Engineer: What is the target?

Analyst: Ferrous iron transport protein A, from Eubacteriales. The nanobody's site spans a helix, strands and connecting loops. Every structure and outcome here is a computational prediction, not an assay result.

Engineer: The target sequence is: MPLTMVNEGMQVVLLKINEEKKLKKRLQDLGLFDGVKFDVISNDMRGPFIINVMGSKLVLDRGTAQKIIVREAR

The starting nanobody is: EVQLVESGGGLVQAGGSLRLSCAASGRTSSILIMGWFRQAPGKERTFVARIVLSSGSTYYADSVKGRFTISRDNAKNTVYLQMNSLKPEDTAIYYCAAAARTPSGELDKYWGQGTQVTVSS

The predicted pose of the binder on its target:
């Protein structure tokens, strides 16, 4: 499911990035590789989309977050 | 398969510096990210710094920004943590970590054994 559909406080696993190589590489440079686990810190419909990847907080615009496909971690 | 060995820990006075090293061996070409975590007695392991090996992009915990620098030497499969302006609060066991791909394509996390850093006042 797109990352924008995940509730705050949930942990997810990155499955794929639905985008061109340029955006995918930029996100990988931030640590967003296929299979990485991360936490959704903030998903306010009007505010920034914030995640925690390996202890660092990243701010994503919602258009970018919508292109990141995840599953919930058990 | 991926093994991490830390070195460089020790006893240092407040305001001093130490440089930690972490040498990776085994399937080192599969490593995507390396970093440092620390654990003070009775506390949970916390993030310190990480580096994406392909790009060199670095990330730091707020508590260490401006004082600690993570760097890499890809030819030696080694990352470093330069720790300056050390404080007693930095006292912890420092663990090297790596995120690496398994042969099945899964991304797994690997840990070193840890190295003690003690900062005296």

Numbering is sequential along each chain, and substitutions are always in the nanobody. What about L to I at position 107 and K to M at 109?

Analyst: In CDR3, L107 rests on target G35 and V36, while K109 has no stable contact. The modelled interface improves, making this the running best. I107 keeps both contacts, and M109 grazes target M54. An uncharged side chain may suit that greasy neighbour, though neither substitution is isolated.

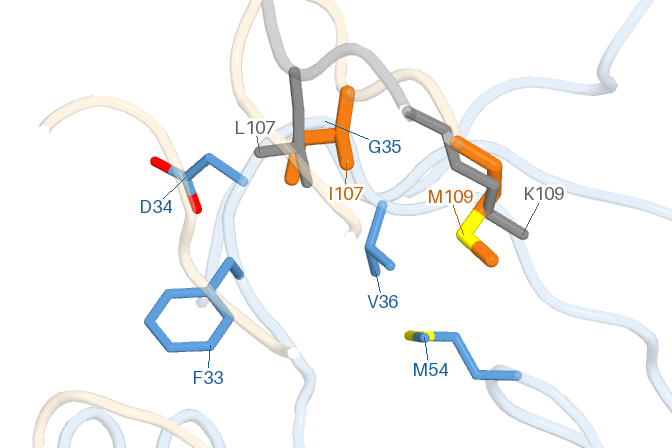
Substitutions at 107 and 109 near target G35, V36 and M54, with old side chains gray, new ones orange and target residues blue. Throughout, dashed lines are the polar contacts of just the one model drawn; the description keeps to bonds found in a majority of the models.

Engineer: And I to T at 33, Y to N at 59, and I to V at 107?

Analyst: CDR1's I33 covers target G31, F33 and M54. CDR2's Y59 hydrogen-bonds to target D29's backbone and lies against L30 and L58. I107 meets target G35 and V36. This design is expected to be a weaker binder. V107 keeps its contacts and adds a backbone hydrogen bond, but T33 and N59 make only glancing contact, so lost hydrophobic packing is a plausible cause.

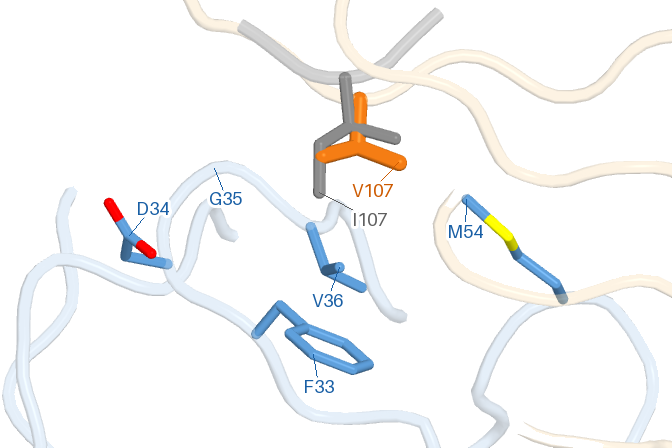
I to V at 107, beside target G35 and V36.

Engineer: L to F at 32, with S to K at 57?

Analyst: L32 in CDR1 leans on target F33, and S57 in CDR2 brushes target D29. The modelled interface deteriorates sharply, with no reliable binding pose. Either larger side chain might crowd the site.

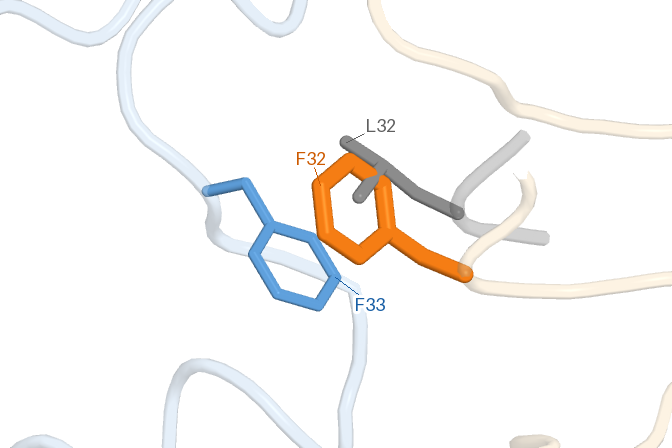
L to F at 32, beside target F33.

Engineer: Y to F at 59, A to N at 99, and R to Y at 101?

Analyst: Y59 contacts target D29, L30 and L58. In CDR3, A99 touches target M54 and R101 hydrogen-bonds to target D34's backbone. The modelled interface holds about level, so the running best stays. N99 and Y101 preserve those contacts. F59 keeps its packing without the hydrogen bond, and the binder's S55 loses its bond to target D29, suggesting neither bond is essential here.

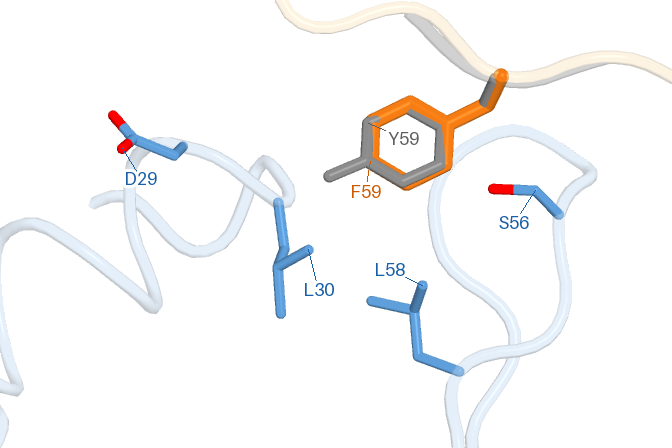
Y to F at 59, near target D29, L30 and L58.

Engineer: S to R at 104, G to L at 105, and I to L at 107?

Analyst: Within CDR3, S104 has no lasting contact, G105 skims target D34 and G35, and I107 sits on target G35 and V36. A stronger binder is expected, and this becomes the running best. R104 stays free and L105 still only skims, but L107 adds a backbone-to-backbone hydrogen bond with target G35. The binder's framework F37 also reaches target M54, and its S57 bonds to target D29's backbone. The binder may simply seat better.

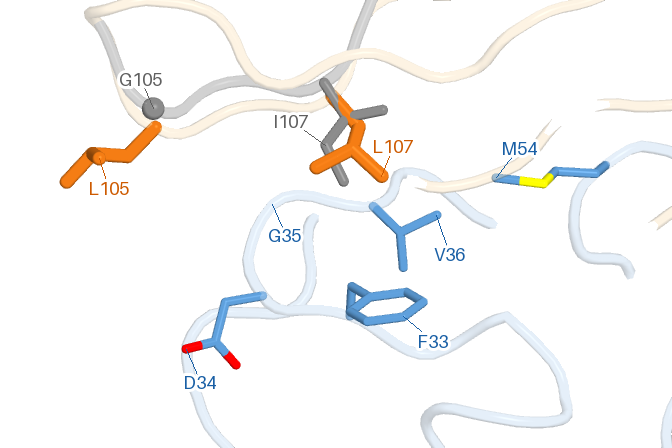
Substitutions at 105 and 107, near target D34, G35 and V36.

Engineer: In CDR2, V to Y at 52, S to P at 55, and Y to F at 59?

Analyst: V52 nestles against target D29 and F33, and S55 hydrogen-bonds to that D29. Y59 now lies on target L30, S56 and L58 and bonds to K57's backbone. The modelled interface deteriorates badly, and no convincing pose emerges. Tyrosine may be too bulky at 52, or proline may distort the loop.

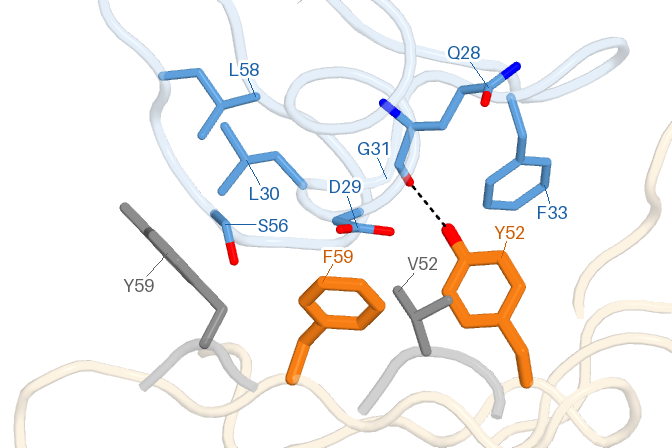
Substitutions at 52 and 59, near target D29, L30 and F33.

Engineer: S to L at 55, Y to F at 59, and L to T at 105?

Analyst: S55 bonds to target D29, Y59 spans target L30 and S56 to L58, and L105 brushes target D34 and G35. This is expected to be a much weaker binder. L55 merely presses on the aspartate, F59 retains only target L30 and S56, and T105 grazes target G35 and R71. Putting a greasy group against a charge may be costly, but the causes can't be separated.

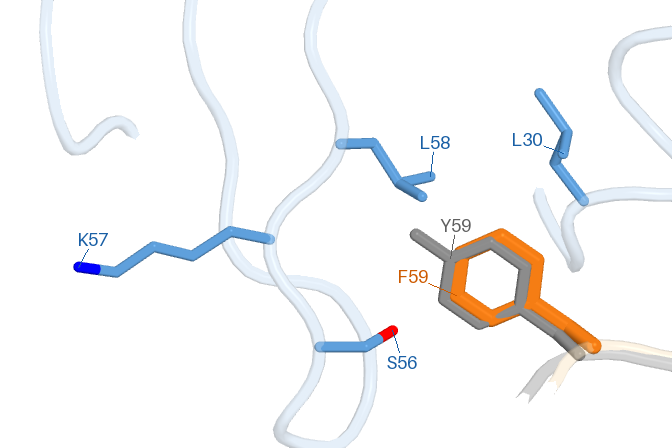
Y to F at 59, near target L30, S56 and L58.

Engineer: Y to E at 59, P to R at 103, and L to I at 107?

Analyst: Y59 has those same contacts, CDR3's P103 has no steady partner, and L107 holds target G35 and V36. The modelled interface improves, giving a new running best. E59 hardly reaches target L30, R103 stays free, and I107 keeps leucine's contacts. The binder's L105 now settles onto target L15 and D34, though its E106 loses a salt bridge to target R71. Removing proline may let CDR3 settle, but the contacts explain this only partly.

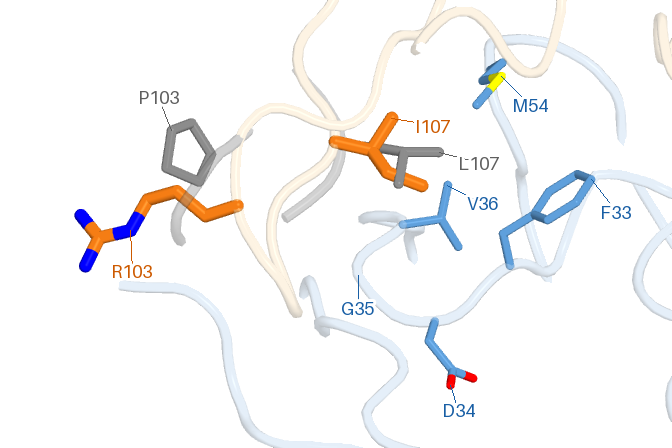
Substitutions at 103 and 107, with target G35 and V36.

Engineer: A to Q at 99, with T to V at 102?

Analyst: A99 touches target M54, while T102 in CDR3 makes no regular contact. Expected binding is essentially unchanged, so neither is kept. Q99 still meets target M54 and V102 stays free, suggesting both positions have some latitude.

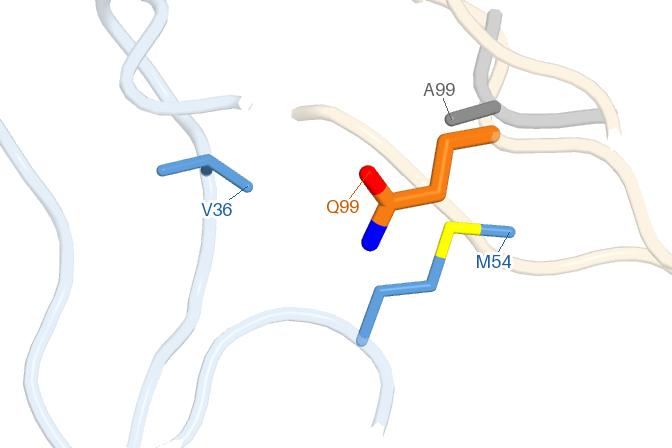
A to Q at 99, near target V36 and M54.

Engineer: E to D at 59, R to H at 101, and L to I at 105?

Analyst: E59 grazes target L30, R101 bonds to target D34's backbone, and L105 rests on target L15 and D34. The modelled interface deteriorates greatly. D59 gains a hydrogen bond to target S56, but H101 loses its bond and I105 slips off target L15. The binder's R50 also lets go of target V53. Histidine may lack the reach that arginine and tyrosine share.

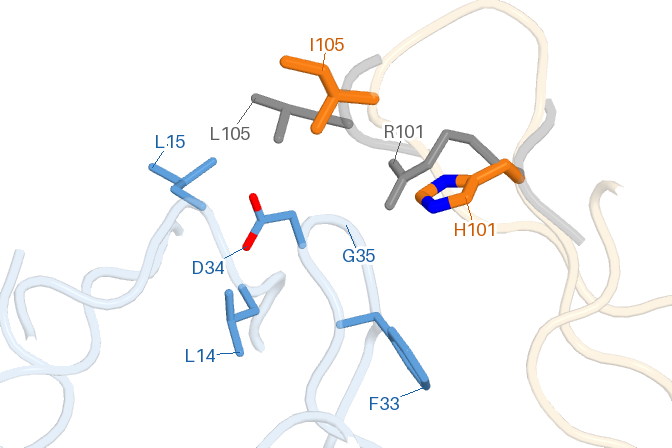
Substitutions at 101 and 105, near target L15 and D34.

Engineer: L to F at 32, with S to E at 57?

Analyst: L32 meets target F33, and S57 sits against target D29, bonding to its backbone. A far weaker binder is expected, with no dependable pose. Glutamate could repel the aspartate, but phenylalanine at 32 is common to this and the earlier lysine design, so it is also suspect.

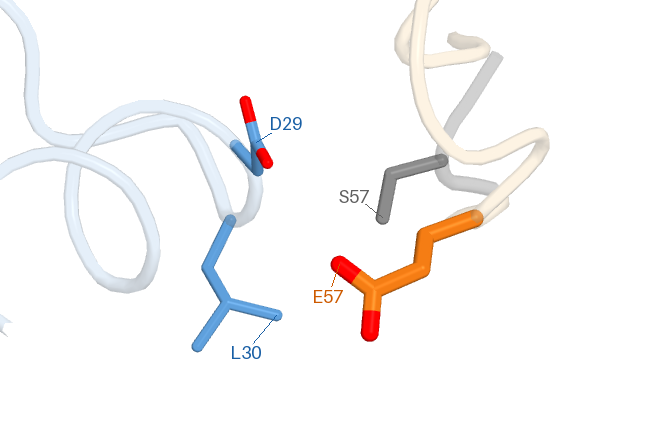
S to E at 57, near target D29 and L30.

Engineer: R to Y at 50, V to W at 52, and L to V at 105?

Analyst: CDR2's R50 hydrogen-bonds to target S56 and the backbones of L30 and V53. V52 touches target D29 and F33, and L105 touches target L15 and D34. The modelled interface deteriorates severely, leaving no trustworthy pose. Tyrosine probably can't reproduce arginine's several bonds, and tryptophan may not fit.

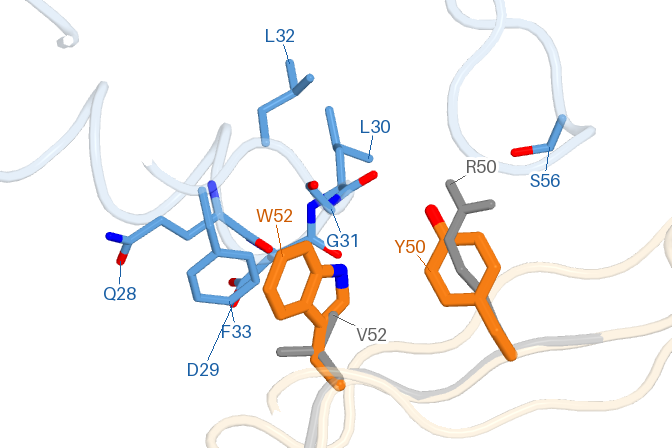
Substitutions at 50 and 52 laid onto the earlier pose, near target D29, L30 and S56.

Engineer: I to H at 33, R to L at 50, and I to N at 107?

Analyst: I33 covers target G31, F33 and M54, R50 bonds to target L30, V53 and S56, and I107 holds target G35 and V36. Expect a much weaker binder, whose placement is unresolved. Two hydrophobic contacts turn polar and leucine's side chain can't donate hydrogen bonds, so any of them could be responsible.

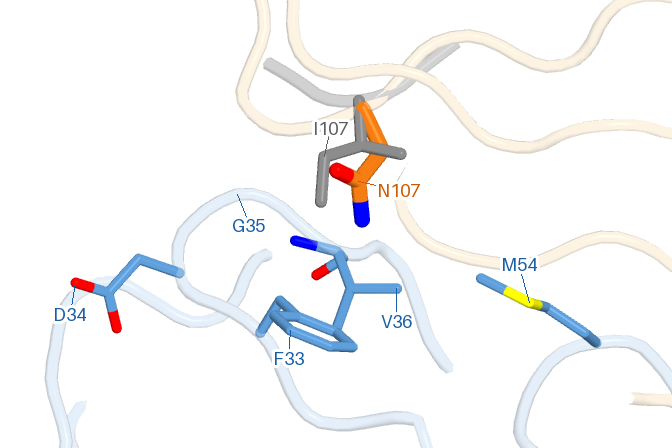
I to N at 107 laid onto the earlier pose, beside target G35 and V36.

Engineer: L to D at 32, S to I at 57, and I to Y at 107?

Analyst: Their target partners are F33, D29, and G35 with V36, respectively. The modelled interface deteriorates heavily, with no credible pose. Aspartate is probably a poor neighbour for an aromatic ring, isoleucine lacks serine's hydroxyl, and tyrosine may crowd the target.

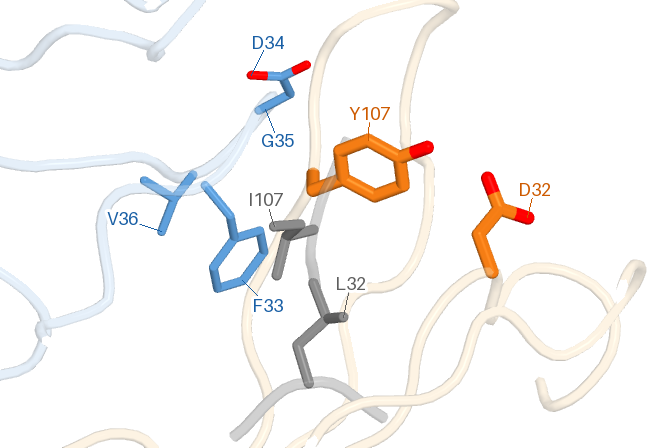
Substitutions at 32 and 107, near target F33, G35 and V36.

Engineer: L to Y at 32, with V to A at 52?

Analyst: Both touch target F33, and V52 also meets target D29. The design is expected to be far weaker as a binder, and its pose is uncertain. One side chain grows while the other shrinks, which may spoil the fit around that ring.

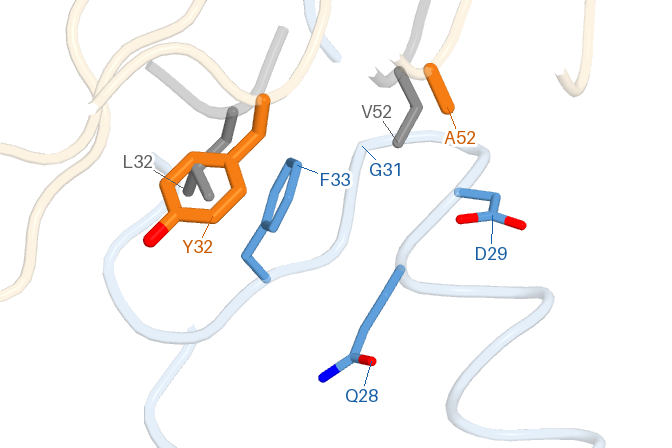
Substitutions at 32 and 52, near target D29 and F33.

Engineer: V to E at 52, with R to K at 101?

Analyst: V52 lies against target D29 and F33, and R101 bonds to target D34's backbone. The modelled interface deteriorates steeply and yields no clear pose. Glutamate likely puts a negative charge beside the aspartate, though lysine could contribute.

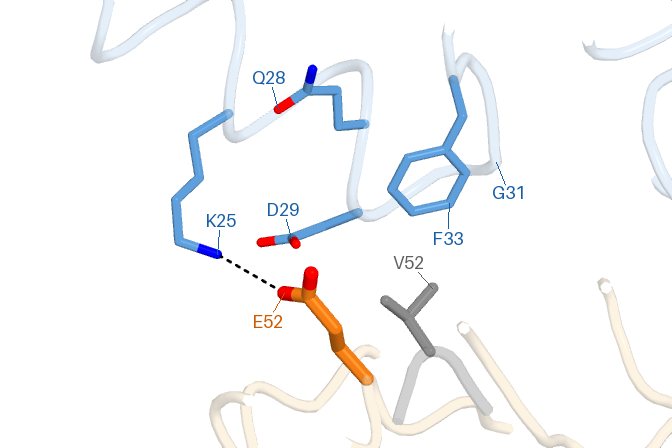
V to E at 52, near target D29 and F33.

Engineer: R to G at 101, with I to S at 107?

Analyst: These hold target D34 to V36 through hydrogen bonds and packing. A much weaker binder is again expected, without a settled pose. Such small residues probably strip CDR3 of its grip.

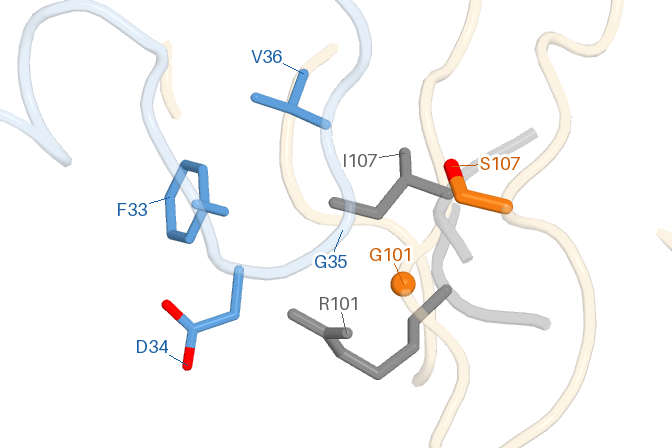
Substitutions at 101 and 107 laid onto the earlier pose, near target D34 to V36.

Engineer: Which design is best overall?

Analyst: The one carrying E59, R103, R104, L105, I107 and M109. It is predicted to be a far stronger binder than the start, with moderate confidence in its interface.

Its sequence is: EVQLVESGGGLVQAGGSLRLSCAASGRTSSILIMGWFRQAPGKERTFVARIVLSSGSTEYADSVKGRFTISRDNAKNTVYLQMNSLKPEDTAIYYCAAAARTRRLEIDMYWGQGTQVTVSS

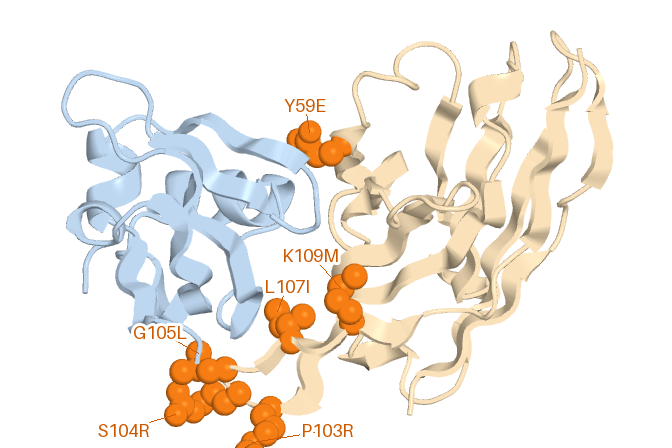
The final complex, target pale blue and binder pale orange, with side chains that differ from the start as orange spheres.

Engineer: What does this target want from a binder?

Analyst: The predictions favor aliphatic side chains at binder positions 32, 33 and 52 around target F33, with framework F37 and F47 along target M54 to S56. They favor arginine at 50 for its hydrogen bonds, and serines at 55 and 57 beside target D29. CDR3 does best with a long hydrogen-bond donor at 101, leucine at 105, and isoleucine or leucine at 107 against target G35 and V36. Positions 59, 99 and 102 to 104 seem more permissive.

Because substitutions come in groups, individual blame is tentative. Still, the predictions argue against aromatics at 32 or 52, acids at 32, 52 or 57, polar residues at 33 or 107, and giving up R50.